# A helical minibinder against an Abi-like protein

Our starting point was a 74-residue, three-helix minibinder, modelled against an Abi-like protein from Bacteroidales, possibly just one domain of it.

Target sequence: MTKTATTIDEQIDLLKERGLTIQDEHKAREILLDIGYYRLGFYLFPFEKSFPNLSNRTHDYFPGATFEDAVNLYYFDFDLRLLLLRYLTRIEIAFCTALVYNLSNKYNSNSGYSENS

Starting binder: MSEEIKQEVLRKVLLMMAEMLKKNLGKSKSKVLRRVAEIIADFLEEKAKEDGNVTIEEVRERVDKEMDKDKKEN

A model of the two together, with the target as the first chain:
């Protein structure tokens, strides 16, 4: 039976009860407020003993698993998504800029737009 | 507890990330995005065969290297 934690302090207590080490609790509170317990949970899951089994989750962590391990995965995944977005965003930004420029020229719009950087 | 246990978790995570990249971006109509996703997935699989430690800087460097090689071959 899984406990429900609603406050930041309750979330920290629950994680520790499940065997997670939290090296810096003050920073962990800040991170939980910023990221959110639910979202961070996706990055805590790999450190559960039952991983990757979703049907029999015990919610207990491997000995030595830390809150900071999950946070490191979160930021790595975040940076990886940003890297991928740069390639997608570059293409989309160039397309949108060209479209705006063409519409502006067609209607003799204000010359405030430029295709140059 | 054990650094070896953490490394095994990281290896599994890297393999999952590589699989997700191939699954979600391998169908992209963007040739550039498909190639970048392939490069990243292959690199994560390489790191999963080692110790599972990887930094975003290493990923960026590998992508840059492979994309430069693609330009010279074309």
């Amino acid at each position: 039976m899984t406990k429900t934690a609603t406050t930041i302090d309750e979330q920290i207590d629950l994680l520790k009860e499940r065997g997670l080490t939290i090296q810096d609790e003050h920073k962990a509170r800040e991170i939980l407020l910023d990221i959110g317990y639910y979202r961070l949970g996706f990055y805590l899951f790999p450190f559960e003993k039952s991983f990757p089994n979703l049907s029999n989750r015990t919610h207990d962590y491997f000995p030595g698993a830390t809150f900071e391990d999950a946070v490191n995965l979160y930021y790595f995944d975040f940076d990886l998504r940003l890297l991928l977005l740069r390639y997608l965003t570059r293409i989309e930004i160039a397309f949108c800029t060209a479209l705006v420029y063409n519409l502006s020229n067609k209607y003799n719009s204000n010359s405030g737009y430029s295709e140059n950087s | 507890m054990s650094e070896e246990i953490k490394q095994e978790v990281l290896r599994k995570v890297l393999l999952m990330m590589a699989e997700m990249l191939k699954k979600n971006l391998g169908k992209s109509k963007s040739k550039v995005l498909r190639r970048v996703a392939e490069i990243i997935a292959d690199f994560l699989e390489e790191k999963a065969k080692e110790d599972g430690n990887v930094t975003i800087e290493e990923v960026r460097e590998r992508v840059d290297k492979e994309m430069d090689k693609d330009k010279k071959e074309n």

The binder lay across a largely hydrophobic surface. On its first helix, Ile5, Val9, Lys12, Val13 and Met16 covered a patch formed by the target's Pro46, Phe47, Phe51 and Phe62, while Lys6 made a salt bridge to target Asp69. Farther along, binder Met17, Val54 and Val59 surrounded target Phe76, and Ile56 rested against target Asp79 and Leu80. At the far end, binder Leu25 and Ile40 met target Leu84, and Val32, Val36 and Val63 gathered around target Tyr87.

Each mutant was made from the best design so far and compared with it. All structures and binding effects here were predicted by computer, and none was measured at the bench.

## The helical face from Phe76 to Tyr87

The first mutation, V32R, was predicted to be harmless, but no improvement. Like valine, arginine lay against target Tyr87, perhaps because its long aliphatic stem could stand in for a small hydrophobic group. Valine stayed.

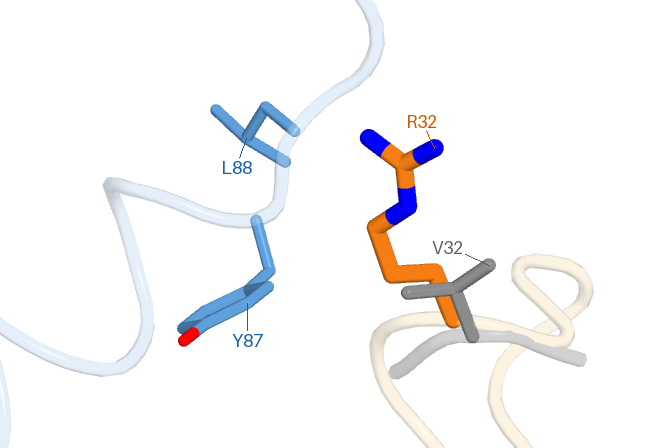
V32R near target Tyr87 and Leu88, with the old side chain in gray, the new one in orange and target residues in blue. Each close-up shows one of several predicted models, with close polar atoms joined by dashes; the description keeps to bonds found in a majority of the models.

With V36F, V54M and T55V together, predicted affinity fell sharply. Binder Val36 had touched target Tyr87, while loop residue Val54 had touched target Phe76 and Thr55 had only grazed it. The mutant could not be placed reliably on the target and was dropped. Larger side chains may have crowded the interface, but no single mutation could be blamed.

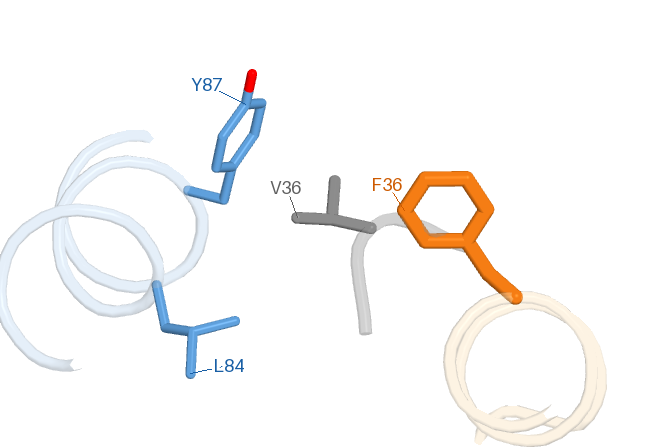
V36F near target Leu84 and Tyr87, with the mutant laid onto the earlier design's pose.

M17K left predicted affinity about where it was. Methionine had leaned on target Phe76, whereas lysine formed a salt bridge with target Asp77 and touched Leu80. The charge pair apparently just made up for the lost contact with the ring, and methionine was retained.

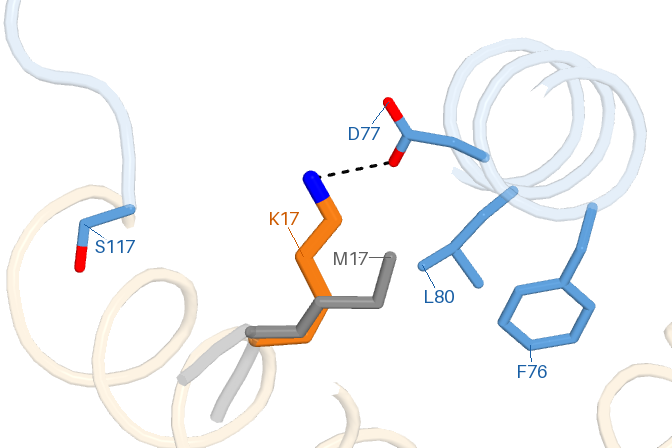
M17K among target Phe76, Asp77, Leu80 and Ser117.

On the third helix, I56N was computed to be unfavorable. Asparagine kept isoleucine's contact with target Asp79, touched Phe76 and hydrogen-bonded to its backbone, but lost Leu80. Binder Asp64 also gained a hydrogen bond to target Tyr87. Polar groups pay a price for leaving water, and these new bonds seemingly could not replace isoleucine's hydrophobic fit.

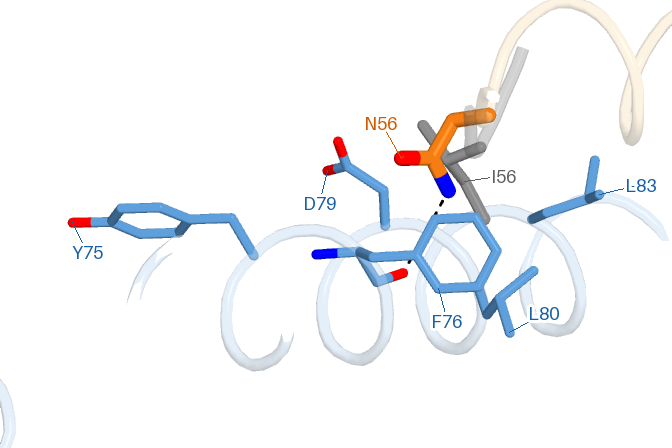
I56N beside target Tyr75, Phe76, Asp79, Leu80 and Leu83.

L21F scored below the best design so far. Leucine had scarcely reached target Leu84, and phenylalanine met both Leu80 and Leu84. The added contact did not explain the loss, though a rigid ring may have been awkward to accommodate. Leucine remained.

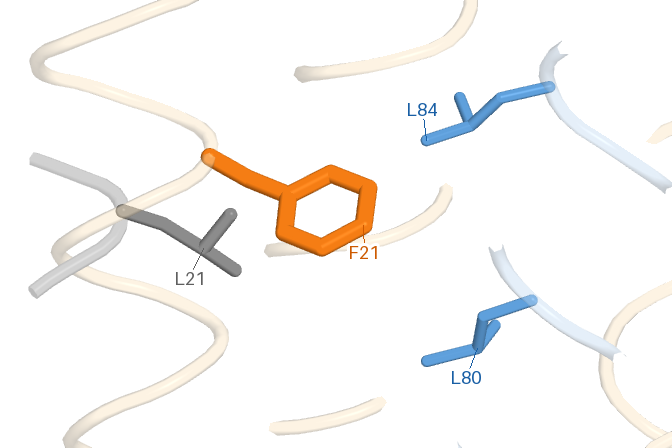
L21F next to target Leu80 and Leu84.

Back at position 56, I56L was predicted to be harmful. Leucine touched target Asp79 and Leu80, just as isoleucine had. Taken with the asparagine mutant, this suggested that shape mattered: isoleucine branches right next to the backbone, and both replacements branch one carbon farther out. Neither was kept.

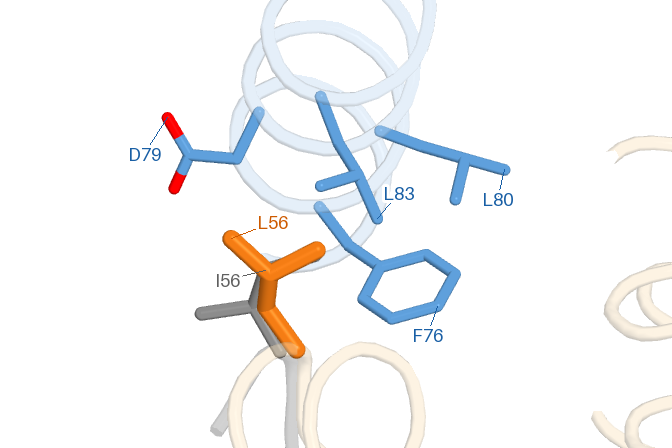
I56L beside target Phe76, Asp79, Leu80 and Leu83.

## The aromatic patch and the binder's periphery

Predicted affinity fell with V9L. Valine had nestled among target Pro46, Phe47 and Phe62. Leucine kept those phenylalanines and reached Phe51 but lost Pro46, while binder Leu10 picked up target Phe47. The extra carbon may have shifted the helix out of a snug seat, so we still had the starting design.

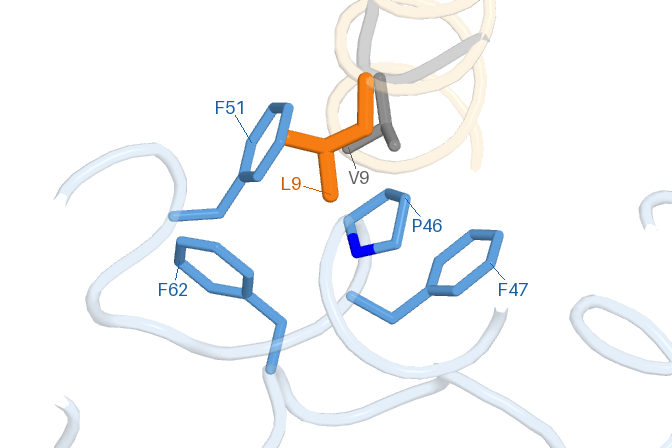
V9L among target Pro46, Phe47, Phe51 and Phe62, with the old binder laid onto the new pose.

The combination of V9F, L10R and L25V scored far below that design. Before the change, binder Val9 had filled the aromatic patch, Leu10 had brushed target Leu73, and Leu25 had met target Leu84. Afterwards there was no dependable binding pose, and the mutant was discarded. Crowding at position 9 would agree with V9L, although the other mutations could have contributed.

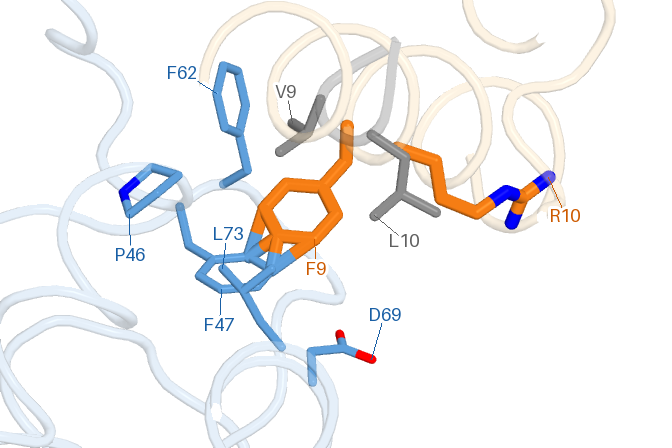
V9F and L10R near target Pro46, Phe47, Phe62, Asp69 and Leu73.

Next came I5R, L10M and S30D, which together were computed to be favorable. Arginine preserved isoleucine's contact with target Phe62 and added a hydrogen bond to the backbone of target Lys49. Binder Val9 also gained target Phe51. Position 10 still only brushed target Leu73, and position 30 traded a glancing contact with target Ile91 for one with Tyr87.

Arginine was a plausible contributor, since its stem can cover a ring while its tip donates hydrogen bonds, but its effect was not isolated. All three mutations were carried forward in the new best design so far.

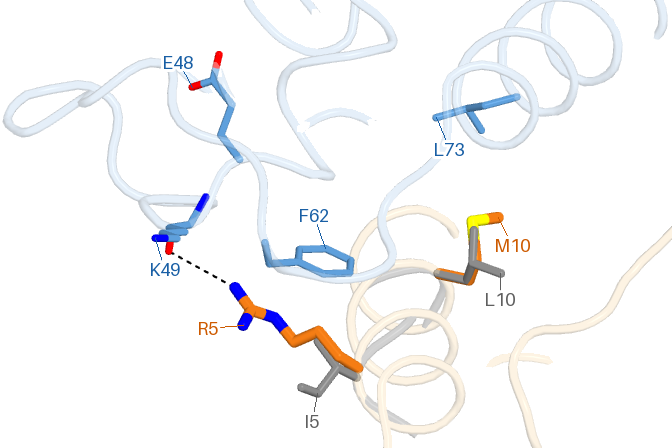
I5R and L10M near target Glu48, Lys49, Phe62 and Leu73, with the old binder laid onto the new pose.

R5A, N24F and D30S together lowered predicted affinity. Alanine still touched target Phe62 but could not make the hydrogen bond to Lys49, and binder Val9 lost target Phe51. Positions 24 and 30 gave up their faint contacts with target Phe95 and Tyr87, respectively. This fitted a role for Arg5 without proving it, and the mutant was set aside.

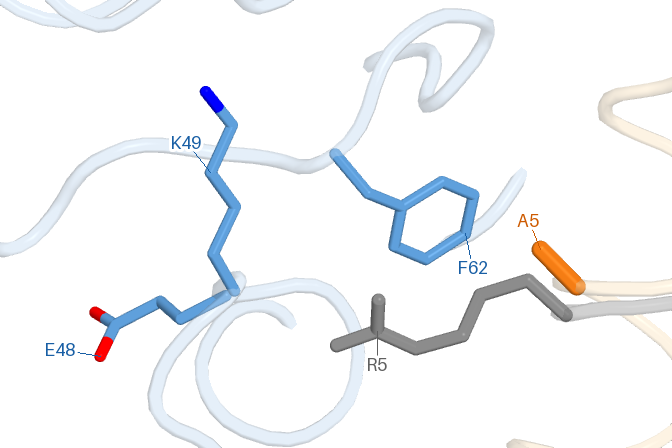
R5A near target Glu48, Lys49 and Phe62.

L25T scored about level with the best design so far. Leucine had rested against target Leu84 and Phe95, while threonine made no lasting contact. Those contacts at the end of the first helix apparently contributed little, though leucine stayed in place.

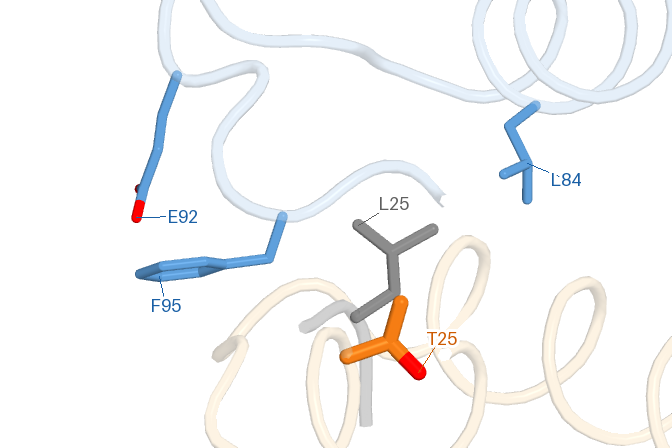
L25T near target Leu84, Glu92 and Phe95.

## The loop at Phe51 and Pro52

K12H was computed to be neutral. Lysine had touched target Phe51, and histidine reached Pro52 as well. Broader contact alone was evidently not enough, and the mutation was not adopted.

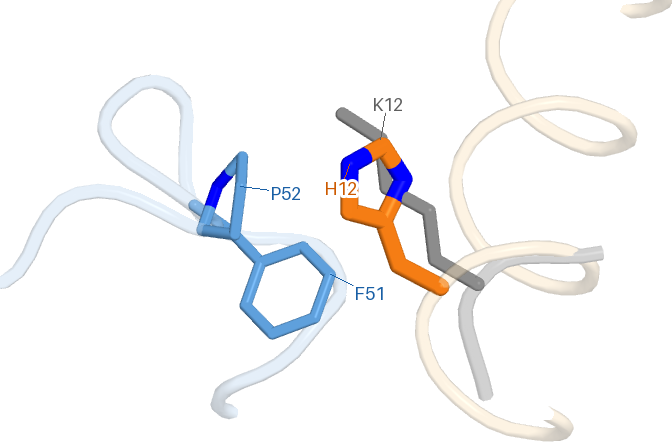
K12H beside target Phe51 and Pro52.

At the same position, K12I was predicted to be helpful. Isoleucine also extended the contact from target Phe51 to Pro52, and binder Arg5 gained a hydrogen bond to the Phe51 backbone. Because histidine had reached the same residues without benefit, the likely advantage was a fully nonpolar side chain against these nonpolar rings, perhaps helped by the new bond. This mutant became the best design so far.

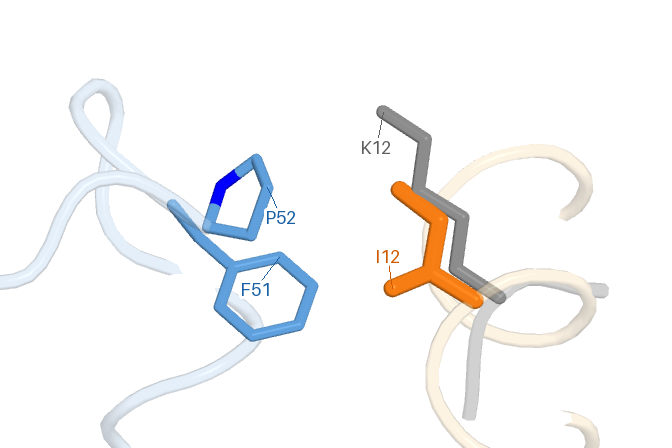
K12I beside target Phe51 and Pro52.

## Around Phe76 and Asp69

K27G, L44F and M67L together barely moved predicted affinity. Position 27 had no stable target contact before or after. Phenylalanine at 44 added target Leu80 to the existing contact with Phe76, and leucine at 67 newly reached target Tyr87. Meanwhile, binder Arg5 lost its bond to target Lys49, Val13 lost target Leu73, and Met17 lost target Asp77. Gains and losses may have cancelled, and none of these mutations was kept.

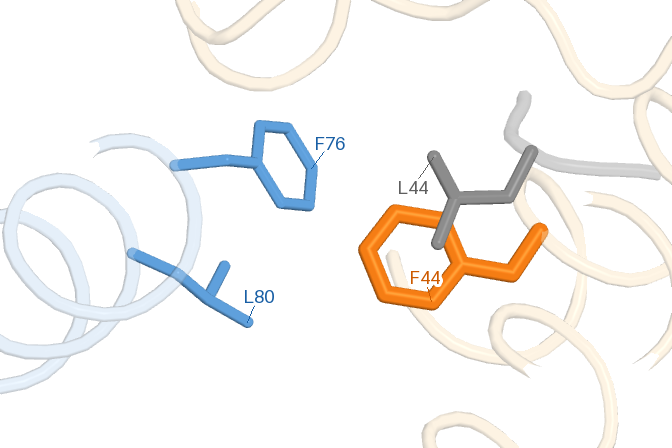
L44F next to target Phe76 and Leu80.

M17K, tried on this newer background, was again predicted to be harmless. Methionine's contacts with target Phe76 and Asp77 gave way to a salt bridge with Asp77 and a contact with Leu80. It looked like the same even trade, and methionine stayed.

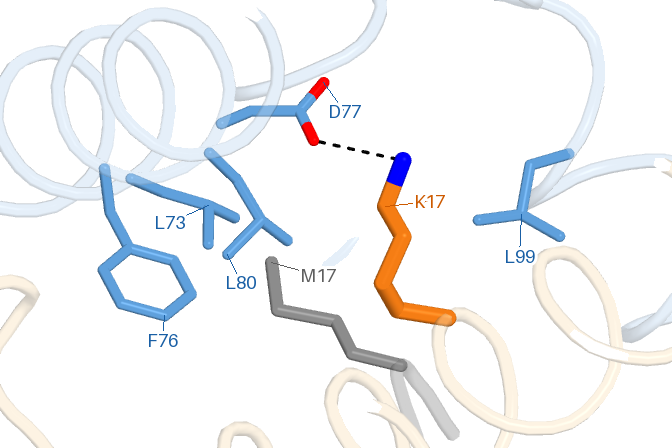
M17K among target Leu73, Phe76, Asp77, Leu80 and Leu99.

The mutant carrying K6R, V13T and R60Q was computed to be unfavorable. Arginine kept lysine's salt bridge to target Asp69 and hydrogen bond to the Gly64 backbone, but lost Phe62. Threonine held on to target Leu73 while losing valine's contacts with Pro46 and Phe51. Position 60 made firmer contact with target Leu83, and binder Arg5 lost a bond to the backbone of target Glu48. Thinner coverage of the aromatic patch was a plausible cause, though not traceable to one mutation, and the mutant was dropped.

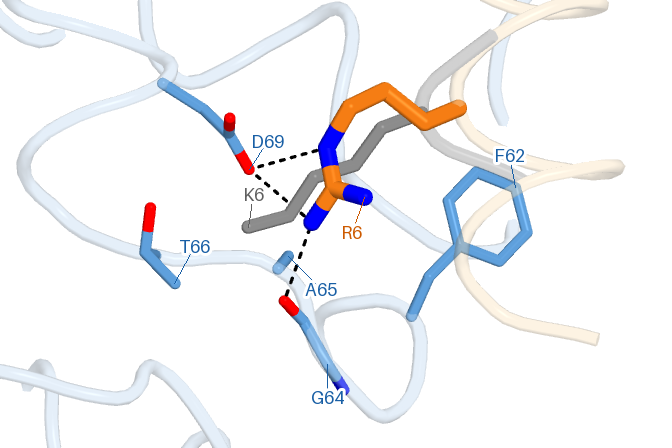
K6R near target Phe62, Gly64, Ala65, Thr66 and Asp69.

## What this target wants from a binder

The best design overall carried I5R, L10M, K12I and S30D. It scored above the start, and its interface was predicted with confidence.

Final binder: MSEERKQEVMRIVLLMMAEMLKKNLGKSKDKVLRRVAEIIADFLEEKAKEDGNVTIEEVRERVDKEMDKDKKEN

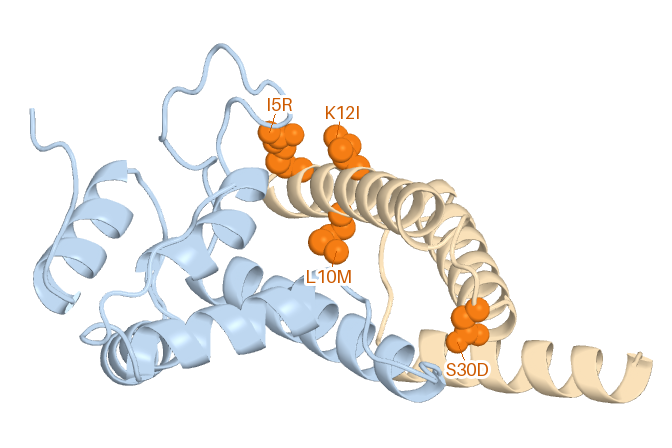
The final complex, with the target in pale blue, the binder in pale orange and side chains that differ from the start as orange spheres.

The predictions favored close hydrophobic coverage of the target's Pro46, Phe47, Phe51, Pro52 and Phe62, with a small valine at binder position 9, isoleucine at 12 and probably valine at 13. Positive side chains bordered that patch: binder Arg5 bonded to the backbone of target Glu48, Lys49 and Phe51, and Lys6 paired with target Asp69. The evidence for positions 5, 6 and 13 came only from combined mutations.

On the helical face, the predictions favored isoleucine at binder position 56, against target Phe76, Asp79 and Leu80. Nonpolar side chains at 44, 54 and 59 also covered target Phe76, those at 36 and 63 met Tyr87, and binder Asp64 paired with target Arg86. Positions 17, 25 and 32 tolerated the polar or charged replacements tried.

The predictions argued against extra bulk at binder positions 9 and 21, and against leucine or asparagine at 56. On this surface, a new contact or hydrogen bond often brought no predicted gain, and the fit of the side chain appeared to matter more.